# Binding a glycerophosphodiester phosphodiesterase with a minibinder

The target is a glycerophosphodiester phosphodiesterase from an unclassified Methanothermobacter.

Target sequence: MLITSFYHGSLKKIKTLNENIETGAIFSCQPIKPEKLALDARADAIFPKHKFVNQKMIEKVHEHKIKIYPWTIDNPKTAKKLIKLGADGIVTNKLIGPKLHY

Starting binder sequence: MSKDMKELFKLAEENVESRQKMFKELKKDADDPEALEDELFILFGAGFVHEPKGVKVFMPLPEDVEKYKNNKYAKKMLKLSEKMLKLFIKLSQ

The two are predicted to dock like this:
Amino acid sequence: MLITSFYHGSLKKIKTLNENIETGAIFSCQPIKPEKLALDARADAIFPKHKFVNQKMIEKVHEHKIKIYPWTIDNPKTAKKLIKLGADGIVTNKLIGPKLHY
Amino acid sequence: MSKDMKELFKLAEENVESRQKMFKELKKDADDPEALEDELFILFGAGFVHEPKGVKVFMPLPEDVEKYKNNKYAKKMLKLSEKMLKLFIKLSQ
């Protein structure tokens, strides 16, 4: 389970209280340094709006063992493309069974 | 499926219903209804991250939804999220 927020400072505070809580930084922009955004928040993952995601963003966060979960994707072709590009998972409005079939 | 897992899915269904009602209420004043629907999803209730191997749950912080604190559907979804979080923690032990 992840605790997610647009308020990245609050994620950092949670980590000072309990390092074992998994956190995700939500944003709807294209940061210059997405890995620094996540590291400054001490986040385990980023939750970018999917239209801002590119290969460079994925590569940069993965270099620091940070996961990426684009939102909100209901189009299977878009979901498949992002998984092939290296996204660790997909956030969707549709509750699709326990497995991601792509 | 365990009794606790069935309850978690039941609470998730109630959350989806409340989110849809909130969206119907707010969309009449929205410049971009699709963006509003996406925002309400990422802000309210337990969400699911779909990975190749399975599903993770994510939940936003209360301060992410502060601007909706007086909306009756948002209040209901926050109560549902609290119950779902407690149940998820129990299932993770």

All structures, and all judgments of whether a change helps, harms or preserves binding, are computed rather than measured.

## The binder's strands and first helix

Step 1 introduces F48Y/F58L, which is predicted to destabilize the complex and is not kept. In the first strand, Y48 still rests on target L95 and adds a backbone hydrogen bond with T92. In the second, L58 retains target T4, F47 and V91. Leucine may fill this largely nonpolar site less well than phenylalanine, although neither change is tested alone.

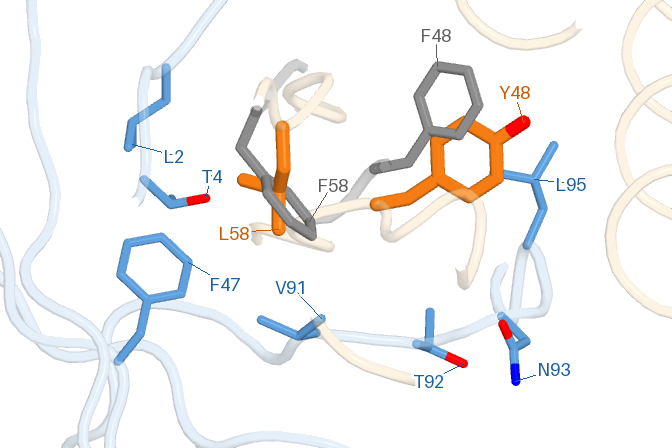
F48Y/F58L near target T4, F47, V91 and L95, with old side chains gray, new ones orange and target residues blue. These views use one predicted model apiece and draw its polar contacts as dashes; the text goes by what most predictions agree on, which may be fewer bonds.

For F9Y/M59V, in step 2, the predicted effect is positive, and both changes enter the parent sequence. Residue 9, in the first helix, moves from target L95 to I96 and hydrogen-bonds to its backbone, as tyrosine's hydroxyl allows. V59 preserves the backbone pairing with target L2 and T4 and touches M1. Valine's preference for strands may help, but the credit cannot be divided.

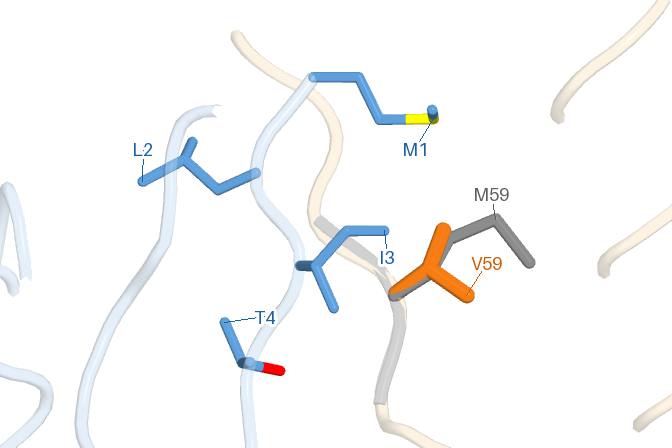
M59V beside target M1, L2, I3 and T4.

Step 3, V57P, is predicted to stabilize the complex and is carried forward. Proline keeps the backbone hydrogen bond with target L2 and adds packing against M1. Its ring may also hold the second strand in a shape suited to pairing.

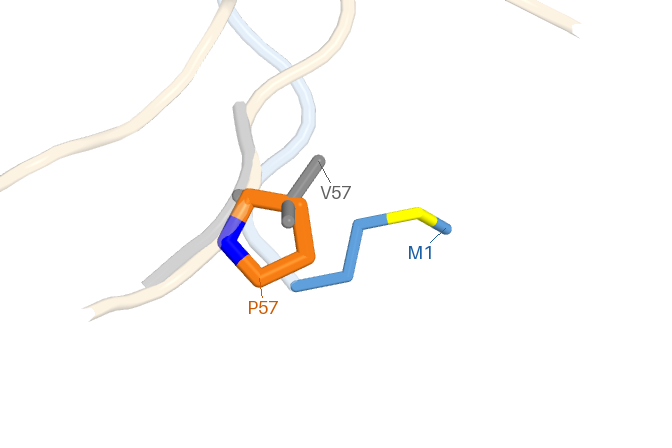
V57P next to target M1.

E51K/P57F has a negative predicted effect in step 4, so the parent sequence stands. Binder E51 lies against target Y69 and hydrogen-bonds to it, whereas lysine, which cannot accept such a bond when charged, only grazes it. F57 still pairs with target L2 but loses M1. Either loss could contribute.

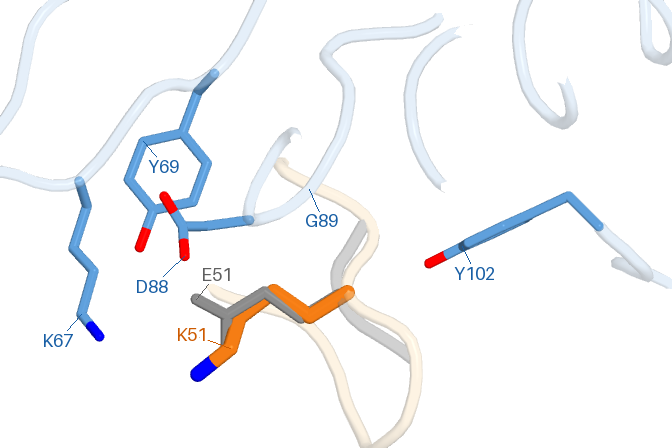
E51K among target K67, Y69, D88 and Y102.

Step 5 tries V59P, which is predicted to destabilize the complex greatly and is dropped. The backbone bonds to target T4 survive, but the one to L2 disappears. Proline has no amide hydrogen to donate, which probably explains why it disrupts pairing here while fitting at binder position 57.

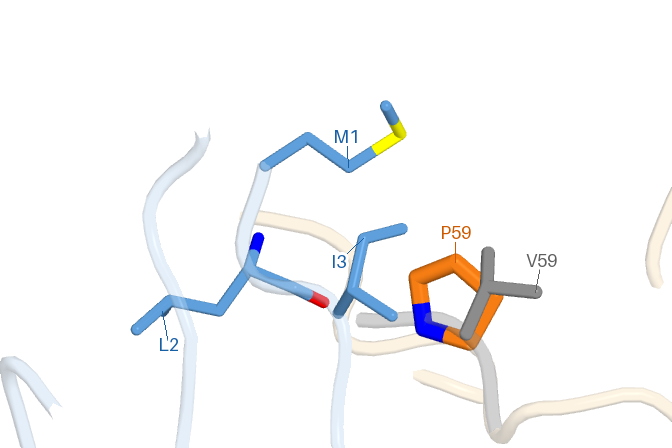
V59P alongside target M1, L2 and I3.

With P60N, in step 6, the predicted effect is positive, and the change joins the parent sequence. Proline hardly reaches target T4, while asparagine hydrogen-bonds to it through both backbone and side chain, plausibly securing the strand's end. The helices also adjust: binder E34 gains a salt bridge with target K49, though some second-helix packing is lost.

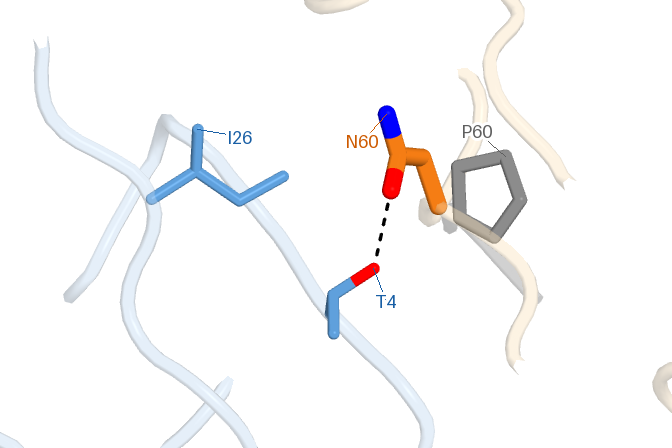
P60N with target T4 and I26.

## The loops and neighboring positions

E13R/L61M, step 7, is predicted to be neutral and is not adopted. In the loop after the second strand, methionine reproduces leucine's packing against target I3, S5 and I14, suggesting that either nonpolar chain serves. R13 largely gives up glutamate's contact with target L95, at no evident net cost.

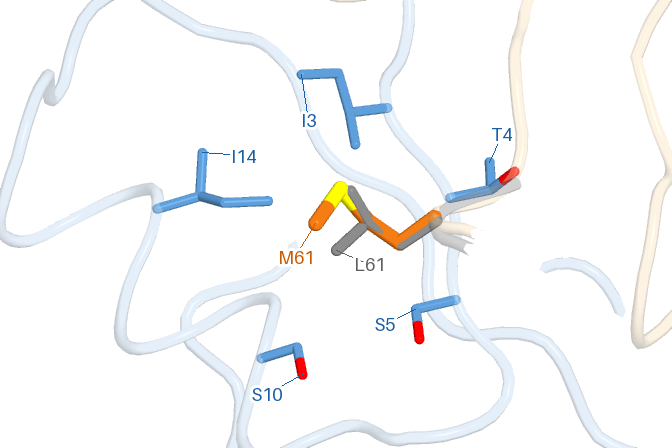
L61M facing target I3, S5 and I14.

Step 8, P52T, leaves predicted stability about the same, and proline stays. This loop residue only brushes the target, at D88, L100 and H101 before the change and at I83 afterward, so it probably contributes little.

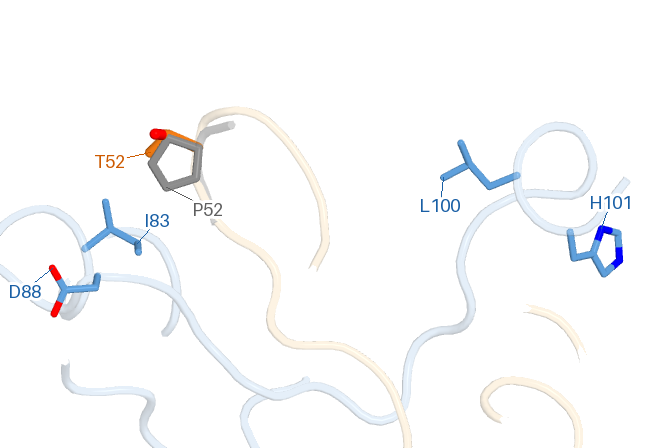
P52T near target I83, D88, L100 and H101.

In step 9, D38E/V59P has a strongly negative predicted effect and is discarded. E38, in the second helix, keeps the salt bridge with target K49 and the packing on W71, and adds a hydrogen bond to S28. Binder P59 again loses the backbone bond with target L2. Given its effect alone, proline is the likely cause.

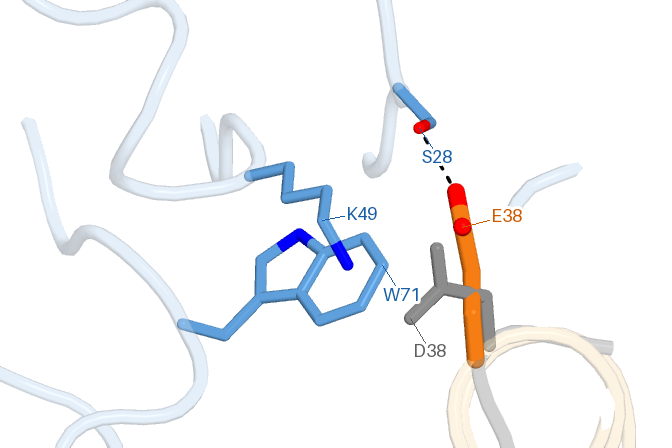
D38E beside target S28, K49 and W71.

Step 10 combines I42F/L61N and is predicted to destabilize the complex severely, so neither change is kept. F42 extends its packing from target F6 and W71 to I26 and F47. N61 retains its backbone pairing but trades packing on target I3, S5 and I14 for a hydrogen bond to S10. A polar amide may suit that patch poorly, though the added bulk at binder position 42 could also matter.

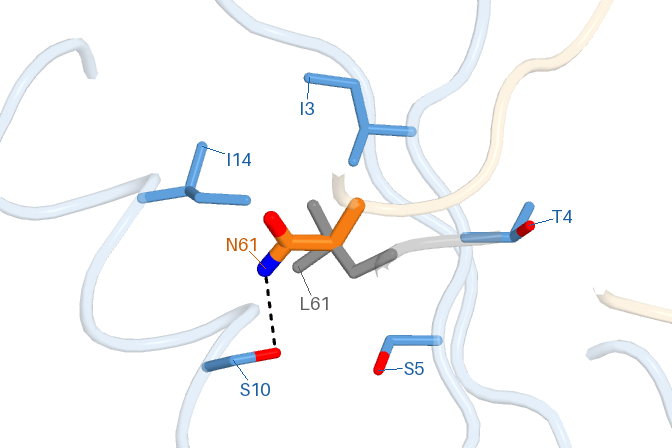
L61N near target I3, S5, S10 and I14.

The predicted effect of Y9W/G47R, in step 11, is strongly negative, and the parent sequence is unchanged. Residue 9, by now resting on target L95, shifts to G97 and P98. R47 hydrogen-bonds to the backbone of target K94, while neighboring binder F48 loses its contacts with target T92 and K94. Replacing a flexible glycine may strain the loop, but F48 loses the same contacts in neutral step 7, so they do not explain the result.

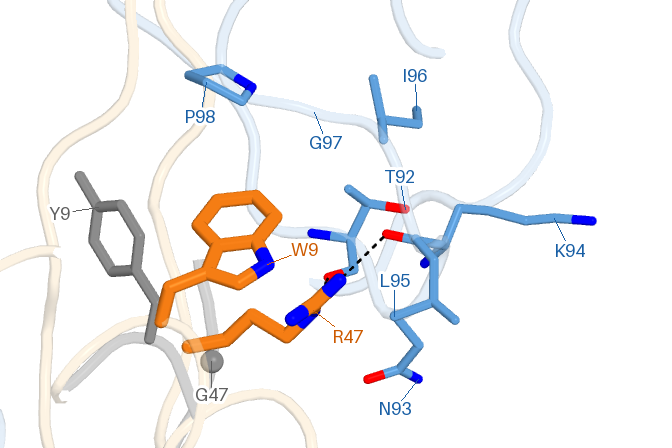
Y9W/G47R along target residues T92 to P98.

## The strand side chains and flanking helices

Step 12, D38E/F58V, is predicted to destabilize the complex and is set aside. E38 again adds a bond to target S28. V58 still reaches target T4 and F47 but loses L2 and V91. Together with step 1, this suggests that the site prefers a large ring, although position 58 never changes alone.

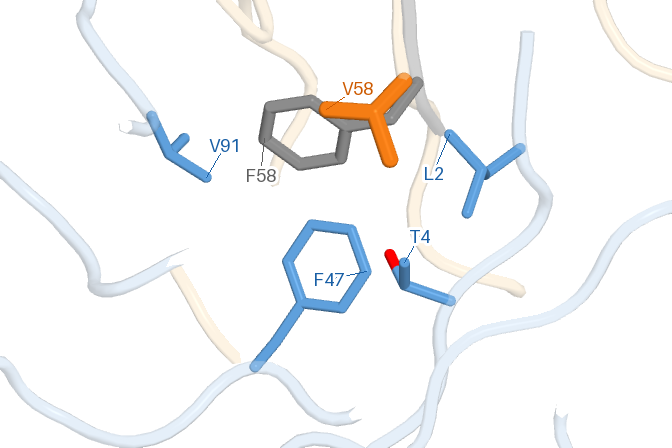
F58V among target L2, T4, F47 and V91.

L91K makes no appreciable predicted difference in step 13 and is not retained. Leucine in the third helix touches target M1, whereas lysine finds no lasting partner. That contact appears dispensable.

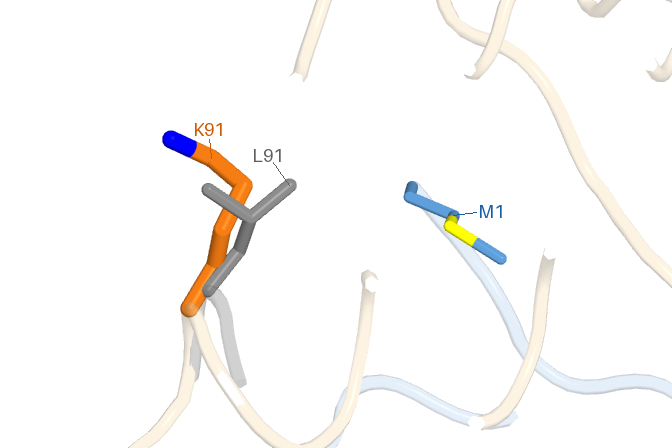
L91K with target M1.

For V49L/F88L, in step 14, the predicted effect is negative, and both are left out. L49 still meets target F47 and Y69, while L88 keeps target M1, L2 and I3 and adds I21. The cost may be indirect, since binder K56 loses its packing on target L2, its salt bridge with E22 and its hydrogen bond to Y69.

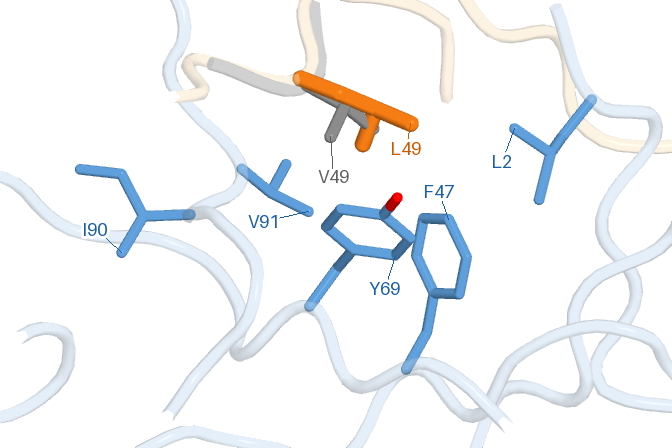
V49L near target L2, F47, Y69 and V91.

Step 15 makes V16I/H50Y, which is predicted to stabilize the complex and passes into the parent sequence. I16 touches target N93, as valine does. Y50 keeps the backbone pairing with target I90 and the packing on I90, T92 and I96, exchanging a hydrogen bond to the K94 backbone for contact with L100. Broader nonpolar contact may explain the gain, and either change could supply it.

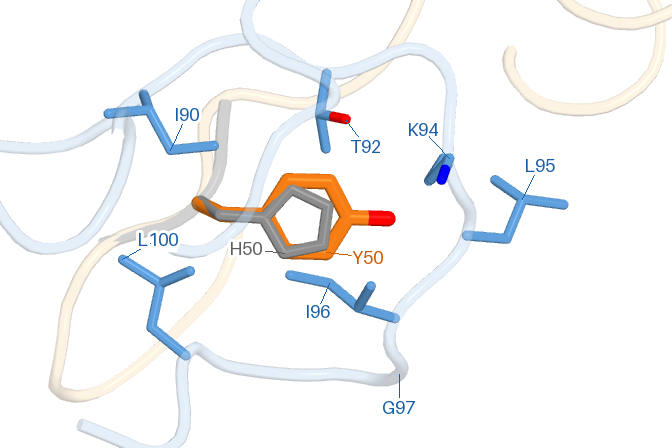
H50Y amid target I90, T92, I96 and L100.

I42R/Y50E, step 16, has a roughly neutral predicted effect, and the parent sequence stays. R42 keeps target F6, loses W71 and hydrogen-bonds to Y7. E50 remains paired with target I90, lies against L95, I96 and L100, and bonds to the backbone of I96 and G97. New polar bonds may offset the lost packing.

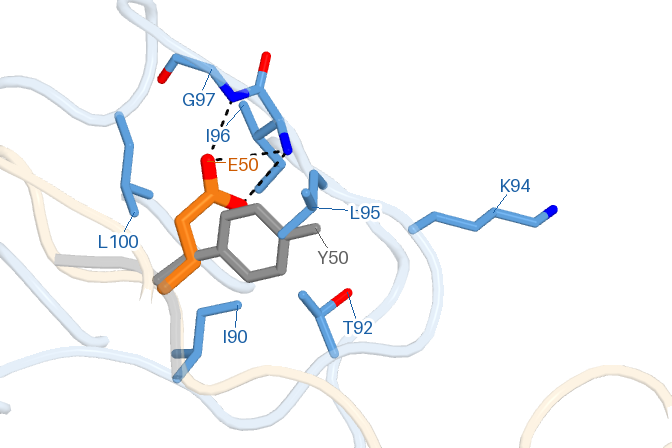
Y50E amid target I90, L95, I96, G97 and L100.

## The interface as a whole

The best design comes from step 15 and carries F9Y/V16I/H50Y/V57P/M59V/P60N. Relative to the start, its predicted effect on binding is strongly positive.

Final binder sequence: MSKDMKELYKLAEENIESRQKMFKELKKDADDPEALEDELFILFGAGFVYEPKGVKPFVNLPEDVEKYKNNKYAKKMLKLSEKMLKLFIKLSQ

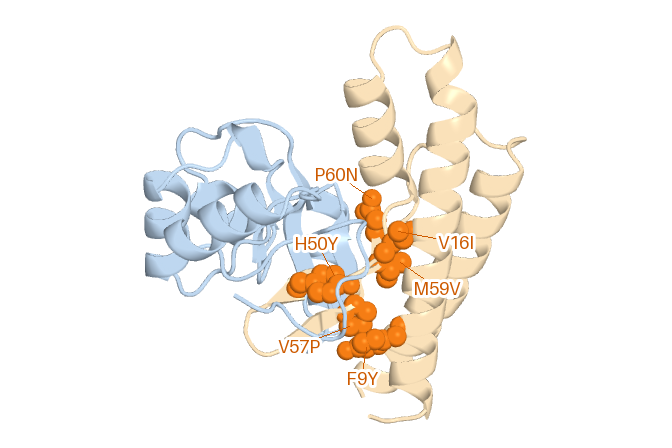
The final complex, with the target pale blue, the binder pale orange and side chains that differ from the start as orange spheres.

The predictions favor a binder that pairs its backbone with two parts of the target: binder positions 57 to 61 with target L2 and T4, and binder position 50 with target I90. In the binder's second strand, they favor proline at 57, a large aromatic at 58, a residue with an amide hydrogen, such as valine, at 59, and asparagine over proline at 60.

Around this core, they favor leucine or methionine at 61 against target I3 and I14, valine at 49 and glutamate at 51 against target Y69, and phenylalanine at 88 over the target's first residues, though these preferences rest on paired changes. Binder D38 and K56 supply charges complementary to target K49 and E22. Binder positions 42 and 50 carry isoleucine and tyrosine but together tolerate charged replacements that find hydrogen bonds, while 52 and 91 appear permissive.

The clearest change to avoid is proline at binder position 59. With less certainty, the predictions also disfavor a smaller residue at 58, a short polar one at 61, lysine at 51, and tryptophan at 9 combined with arginine at 47.